# Antibody substitutions against limonene-1,2-epoxide hydrolase

The target is limonene-1,2-epoxide hydrolase from Actinomycetes: MSIDNERVVRDFLGAMGPTPADIGAAVDRFLTEDCVWENPGSPVCRGREQIMALMPPAFAQLVVRFRSVAVTGDTVLVERVEDMLRTDGTPIAANLKVAAAFELRDGRISAWRDYFDITRLISESEDTAG

The starting Fv, numbered sequentially along each chain: VH: QVQLQESGPGLVKPSETLSLTCTVSGFSDSSYSDHWVRQAPGKGLEWLGVISDVGLLVYNTPFTSRLTISVDTSKNQFSLKLSSVTAADTAVYYCARVRRRAFEHWGQGTLVTVSS VL: EIVLTQSPDFQSVTPKEKVTITCRASQSVGNILHWYQQKPDQSPKLLIKHASTLESGIPSRFSGSGSGTDFTLTINSLEAEDAATYYCQQGKGVPRTFGQGTKLEIK

The two are predicted to dock like this:
Amino acid sequence: MSIDNERVVRDFLGAMGPTPADIGAAVDRFLTEDCVWENPGSPVCRGREQIMALMPPAFAQLVVRFRSVAVTGDTVLVERVEDMLRTDGTPIAANLKVAAAFELRDGRISAWRDYFDITRLISESEDTAG
Amino acid sequence: QVQLQESGPGLVKPSETLSLTCTVSGFSDSSYSDHWVRQAPGKGLEWLGVISDVGLLVYNTPFTSRLTISVDTSKNQFSLKLSSVTAADTAVYYCARVRRRAFEHWGQGTLVTVSS
Amino acid sequence: EIVLTQSPDFQSVTPKEKVTITCRASQSVGNILHWYQQKPDQSPKLLIKHASTLESGIPSRFSGSGSGTDFTLTINSLEAEDAATYYCQQGKGVPRTFGQGTKLEIK
Repeated sequence: MSIDNERVVRDFLGAMGPTPADIGAAVDRFLTEDCVWENPGSPVCRGREQIMALMPPAFAQLVVRFRSVAVTGDTVLVERVEDMLRTDGTPIAANLKVAAAFELRDGRISAWRDYFDITRLISESEDTAG
Repeated sequence: QVQLQESGPGLVKPSETLSLTCTVSGFSDSSYSDHWVRQAPGKGLEWLGVISDVGLLVYNTPFTSRLTISVDTSKNQFSLKLSSVTAADTAVYYCARVRRRAFEHWGQGTLVTVSS
Repeated sequence: EIVLTQSPDFQSVTPKEKVTITCRASQSVGNILHWYQQKPDQSPKLLIKHASTLESGIPSRFSGSGSGTDFTLTINSLEAEDAATYYCQQGKGVPRTFGQGTKLEIK
């Protein structure tokens, strides 16, 4: 019996959309009930309920472009670029570089740690695009 | 002519949750973020956290375990909850709108006193 | 965290004199440094944004200068209504931070 942890992580990120309900379904399917999610500058989320509460209400789809993926034991390390999209396809965030660590238990994600430039993200929302 | 106004109880008992709402009127609908800032009596301004116009949240590190910021777009409101308060949380609480990284619009402020 | 240190903490001033307040950042903030005035029992009011841009409706006696780590707010001819506490704030980093304030009082 071999659990392909890399495939679980790729499938999770690929299942995030195209509707907010699909994001909820992906969280229920791929994460453990006690999953811990950590993001720069945000509170640590423990469990699926807190994870869903932190998701922006307008967030409908994650579009991921993988750069590097490495597996060591039960940890999957991911370098990716992503877009976070609304239902109408307009971006909440575009071309965000993210490094991440995913820990897995029994084929489900038990820890999810993202690393990205939070200053760029907040600053873009305040700067006039034009 | 963005206007912000804080509302909520002015007295909170120790160990309970401080809860405030900021109502926004006259606003433009793009390229901003909404922040909470507090000022203890006779002290300076302390940044608490931000929710962006797209719903991204960031909290100042000392508050990450106690602070919740949320938005109700249907009411043009955003809210602050600070749990497990002590006398050190007594302050004037301001909501503010930031554009181009400057705090352009401030509410009038509301004093919240933490006392038995 | 980017620490902003203002000087002086307090100054007692005579009307019509020139007043200078400084703000030093612990690391470069480029020009993303803003100045606010707070009168007693009032909310802060934006005076100067991006180091030197005067906010609409602010009297021309106020000006700002500097970049990087060293910034100055100047009031060229102080008026009695300028008695207030003045804060600098940086928007380069997260968390956003404020200086400790400079209180001006009229002699």

All structures and outcomes here are computed, not measured.

## Heavy L56F

With L56F in CDR-H2, predicted binding is much stronger. Heavy Leu56 packs against target Leu121; phenylalanine keeps that contact and also reaches target Pro56, Met84 and Ile92. The larger ring probably fills this hydrophobic patch more completely. This mutant becomes the template, the best design so far, on which further substitutions are made.

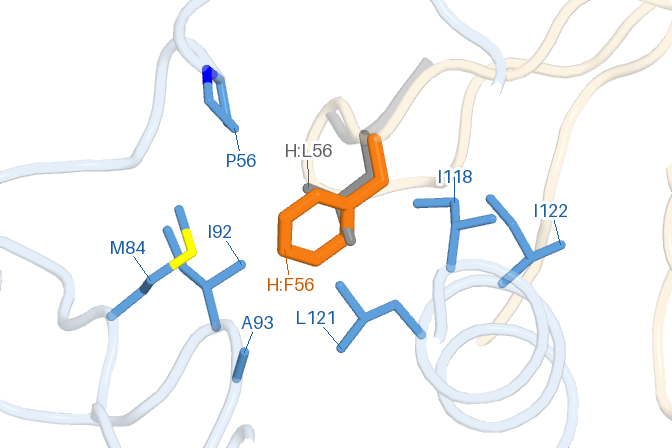
Heavy L56F, with the old side chain gray, the new one orange and target residues, including Pro56, Met84, Ile92 and Leu121, blue. Throughout, dashed lines are the polar contacts of just the one model drawn; the text follows the consensus of the predictions, so the two can differ.

## Heavy S31V, S33I and S52T

Combining S31V, S33I and S52T makes the modelled interface deteriorate sharply. In CDR-H1, heavy Ile33 packs against target Glu126 but cannot hydrogen-bond to it as serine does. Heavy Val31 meets target Ala129 instead of Thr128, and heavy Thr52 rests against target Ile122. The pose shifts, breaking backbone hydrogen bonds to target Ser125 and Gly41, although new contacts form elsewhere. No single substitution can be blamed, and the template stays.

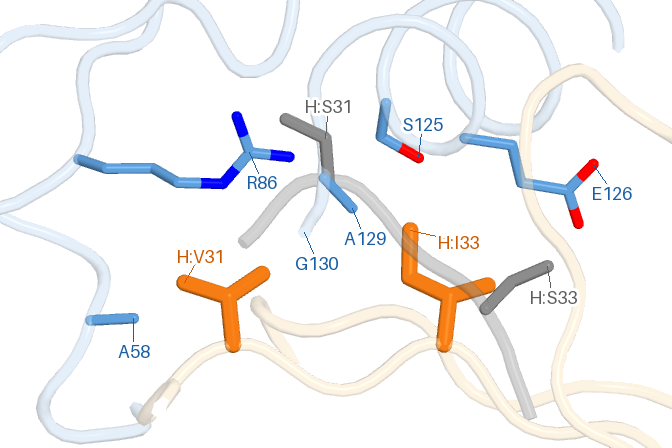
Heavy S31V and S33I near target Ser125, Glu126 and Ala129, with the old binder overlaid on the new pose.

## Heavy L57T and light V94F

The mutant carrying heavy L57T and light V94F underperforms in silico and is dropped. Heavy position 57 trades a hydrogen bond to target Ser42 for bonds to the Gly41 backbone, while heavy Tyr59 loses its hold on target Gly41 and Pro43. In CDR-L3, light Phe94 touches target Thr119 and Ile122, just as valine does. The rearranged CDR-H2 contacts may account for the loss.

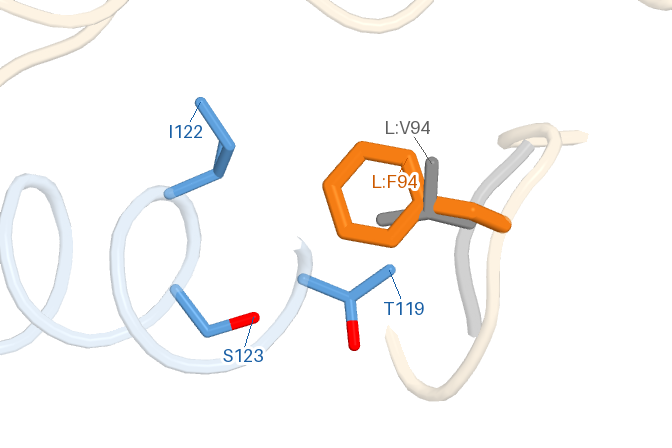
Light V94F beside target Thr119, Ile122 and Ser123, with the old binder overlaid on the new pose.

## Heavy R100K

R100K leaves predicted binding essentially unchanged. This CDR-H3 residue bonds to target Glu126 backbone to backbone, which lysine can do as readily as arginine. The template keeps arginine.

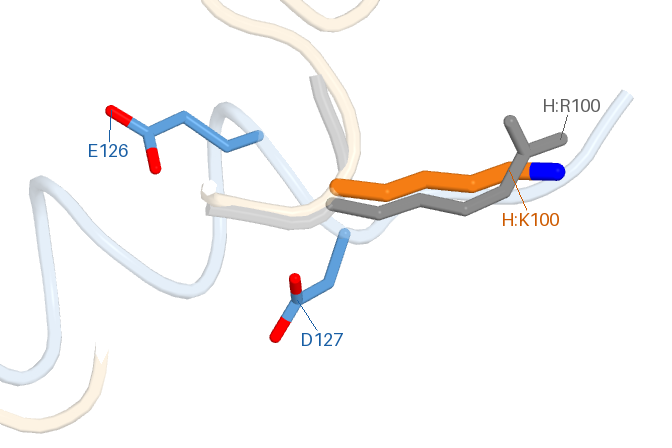
Heavy R100K next to target Glu126 and Asp127.

## Heavy S52T, F56L and L57T

Predicted binding is weaker with S52T, F56L and L57T together. Returning heavy position 56 to leucine gives up target Met84 and Ile92, and heavy Thr57 loses the hydrogen bond to target Ser42, only grazing that loop. Heavy Thr52 gains packing against target Ser125. Given the first mutant, losing the ring is a likely contributor. None of these substitutions is kept.

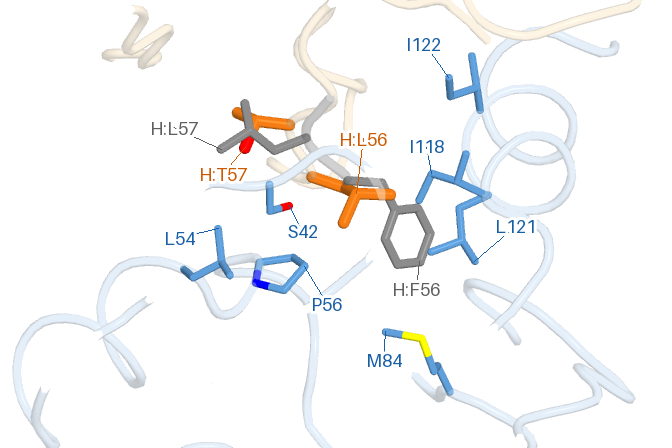
Heavy F56L and L57T among target Ser42, Pro56, Met84 and Leu121.

## Heavy S33I and R100K

Pairing S33I with R100K is predicted to diminish binding greatly. Heavy Ile33 again sacrifices the hydrogen bond to target Glu126, and neighbouring heavy Tyr32 loses its backbone bond to target Ser125. Heavy Lys100 adds contacts with target Asp127. Since R100K alone is neutral, suspicion falls on S33I, at least in this background. The template is unchanged.

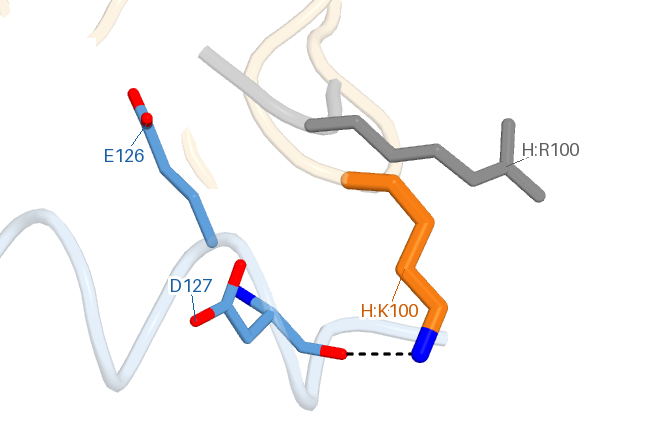
Heavy R100K alongside target Glu126 and Asp127.

## Heavy S33I and light V94F

Heavy S33I plus light V94F outperforms the template in silico and replaces it. Heavy Ile33 exchanges serine's hydrogen bond for packing across target Ser125 and Glu126, while light Phe94 stays on target Thr119 and Ile122. The pose shifts: heavy Tyr32 and Tyr59 lose their backbone bonds to the target, but heavy Ser30 and Ser31 form new ones with target Gly130.

Both substitutions appear in earlier losing mutants, so their value seems to depend on context. The new pose may accommodate the pair, though the contacts do not settle why.

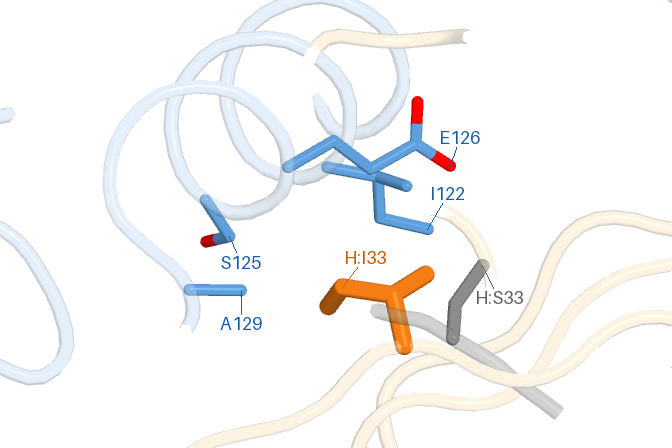
Heavy S33I near target Ile122, Ser125 and Glu126.

## Heavy V54I and F56L

The modelled interface deteriorates markedly with V54I and F56L, and both are discarded. Heavy Ile54 retains target Pro56 but loses Ile92, while heavy Leu56 no longer reaches target Met84. The salt bridge from heavy Asp53 to target Arg86 also disappears. This again fits a preference for the ring at position 56, although V54I may share the blame.

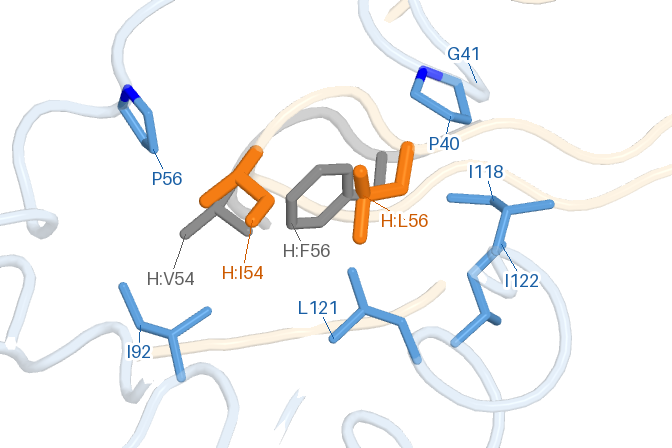
Heavy V54I and F56L with target Pro56, Ile92, Ile118 and Leu121.

## Heavy R101P

R101P makes predicted binding far weaker. In CDR-H3, heavy Arg101 lies against target Ser123 and forms a salt bridge with target Asp127; proline makes no lasting contact. The pose moves, and CDR-H1 lets go of target Gly130. Proline both removes the charge and restricts the backbone, and either could matter. Arginine stays.

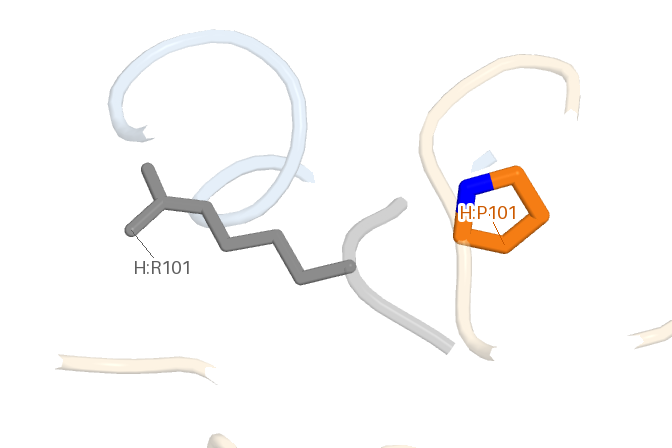
Heavy R101P, with the old binder overlaid on the new pose and no target residue near enough to draw.

## Heavy S31K, H35Y and V98P

Together, S31K, H35Y and V98P underperform in silico. Heavy Tyr35 preserves histidine's hydrogen bond to target Glu126, and heavy Pro98 packs there as valine does. Heavy Lys31, however, loses the backbone bond to target Gly130, as does heavy Ser30. The lysine lies against target Arg86 instead, so repulsion between like charges may add to the cost. The template holds.

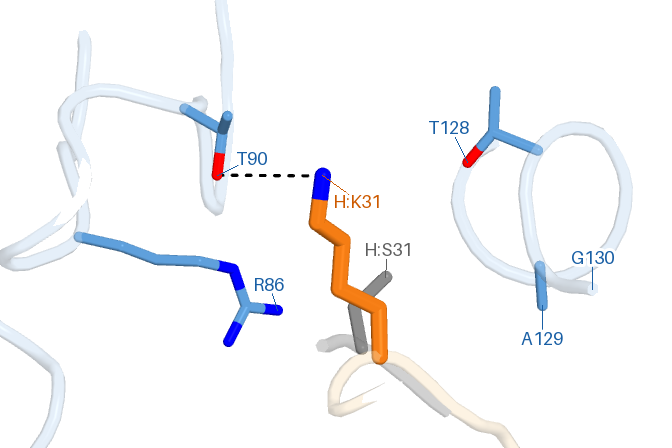
Heavy S31K near target Arg86, Ala129 and Gly130.

## Heavy S30T, I33V and L57T

S30T, I33V and L57T are jointly predicted to boost binding, and this mutant becomes the template. Heavy Thr30 keeps the bonds to target Gly130 but drops that to Arg86. Heavy Val33 covers target Ser125 and Glu126 with less bulk than isoleucine. Heavy Thr57 adds a side-chain hydrogen bond to the backbone of target Gly41, which leucine cannot offer. That may help, but L57T also occurs in losing mutants, so the credit belongs to the combination.

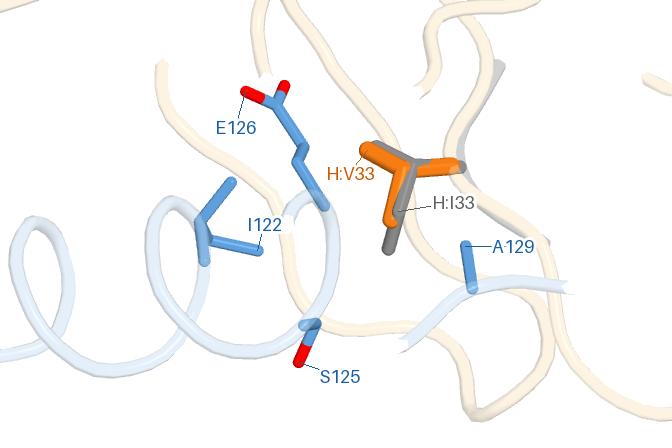
Heavy I33V beside target Ser125 and Glu126.

## Heavy S31T, V33A and R99K

With S31T, V33A and R99K, predicted binding is weaker. Heavy Thr31 hydrogen-bonds to target Arg86 instead of Gly130, and heavy Thr30 also loses its bonds to Gly130. Heavy Ala33 keeps target Glu126 but falls short of Ser125. Heavy position 99 only skims the target as either residue, making the CDR-H1 changes the likelier cause. Nothing is carried forward.

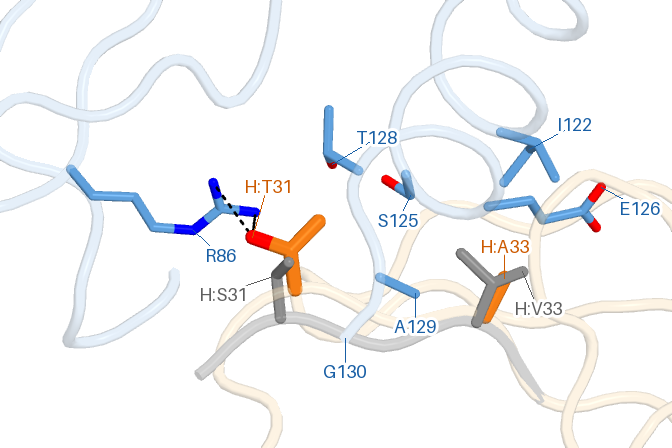
Heavy S31T and V33A with target Arg86, Ser125, Glu126 and Gly130.

## Heavy R101H and light F94Y

This mutant, heavy R101H with light F94Y, underperforms badly in silico and is set aside. Heavy His101, shorter and mostly uncharged, touches target Glu124 and forms no salt bridge with Asp127. Light Tyr94 keeps phenylalanine's packing and adds a hydrogen bond to the backbone of target Ile122. The pose shifts and contacts with target Gly130 are lost. The resemblance to R101P points to the missing arginine, without clearing the tyrosine.

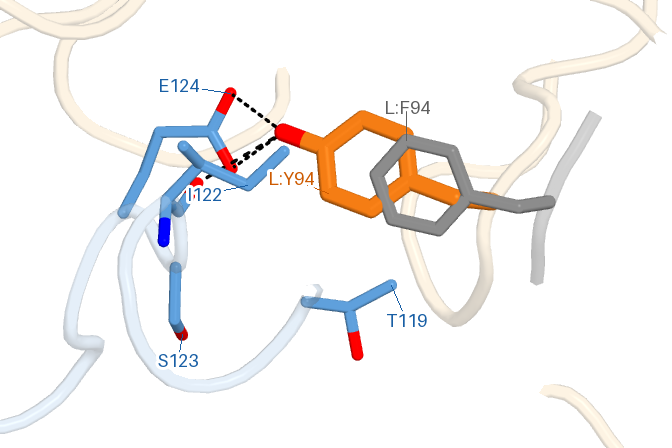
Light F94Y near target Thr119, Ile122 and Glu124.

## Heavy S31V

The modelled interface is about as good with S31V as without it. Heavy Val31 preserves the backbone bond to target Gly130 and adds packing against target Arg86 and Ala129, with no evident benefit. The template retains serine.

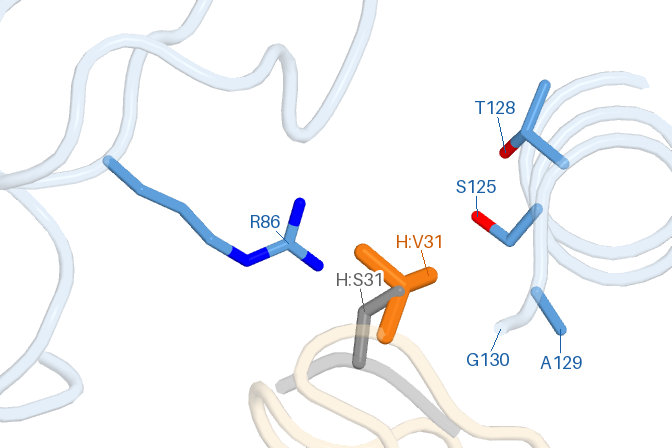
Heavy S31V among target Arg86, Ala129 and Gly130.

## What the predictions favor

The best design carries heavy S30T, S33V, L56F and L57T plus light V94F. Its interface is modelled with confidence, and its predicted binding is much stronger than that of the starting Fv.

Its sequence: VH: QVQLQESGPGLVKPSETLSLTCTVSGFSDTSYVDHWVRQAPGKGLEWLGVISDVGFTVYNTPFTSRLTISVDTSKNQFSLKLSSVTAADTAVYYCARVRRRAFEHWGQGTLVTVSS VL: EIVLTQSPDFQSVTPKEKVTITCRASQSVGNILHWYQQKPDQSPKLLIKHASTLESGIPSRFSGSGSGTDFTLTINSLEAEDAATYYCQQGKGFPRTFGQGTKLEIK

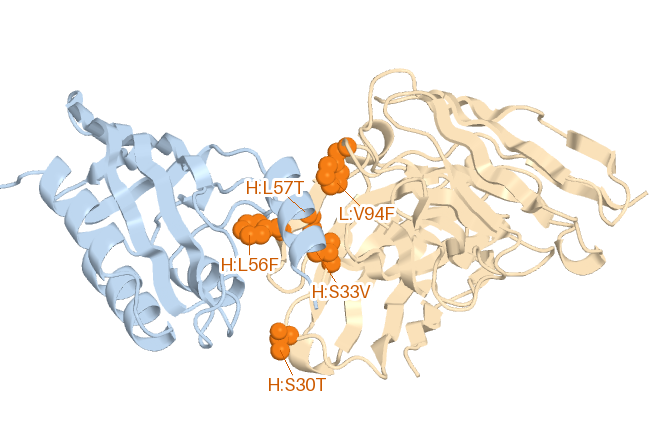
The final complex, with the target pale blue, the binder pale orange and side chains that differ from the start as orange spheres.

The predictions most clearly favor phenylalanine at heavy 56, against target Met84, Ile118 and Leu121, and arginine at heavy 101, paired with target Asp127. Target Glu126 is held by heavy His35, light Arg96 and the backbone of heavy position 100, where lysine also serves. Heavy Asp53 pairs with target Arg86, though neither it nor light Arg96 is varied here.

Other preferences rest on combinations: valine at heavy 33 against target Ser125 and Glu126, threonine at heavy 57 bonding to target Gly41, and phenylalanine at light 94 over target Thr119 and Ile122. Heavy positions 30 and 31 seem to need residues that preserve their backbone bonds to target Gly130, such as threonine at 30 and serine or valine at 31.

The models argue against shrinking heavy Phe56 to leucine, removing the charged side chain of heavy Arg101, or loosening CDR-H1 from target Gly130. Heavy Ile33 is risky too, faring well only in designs that also carry light Phe94.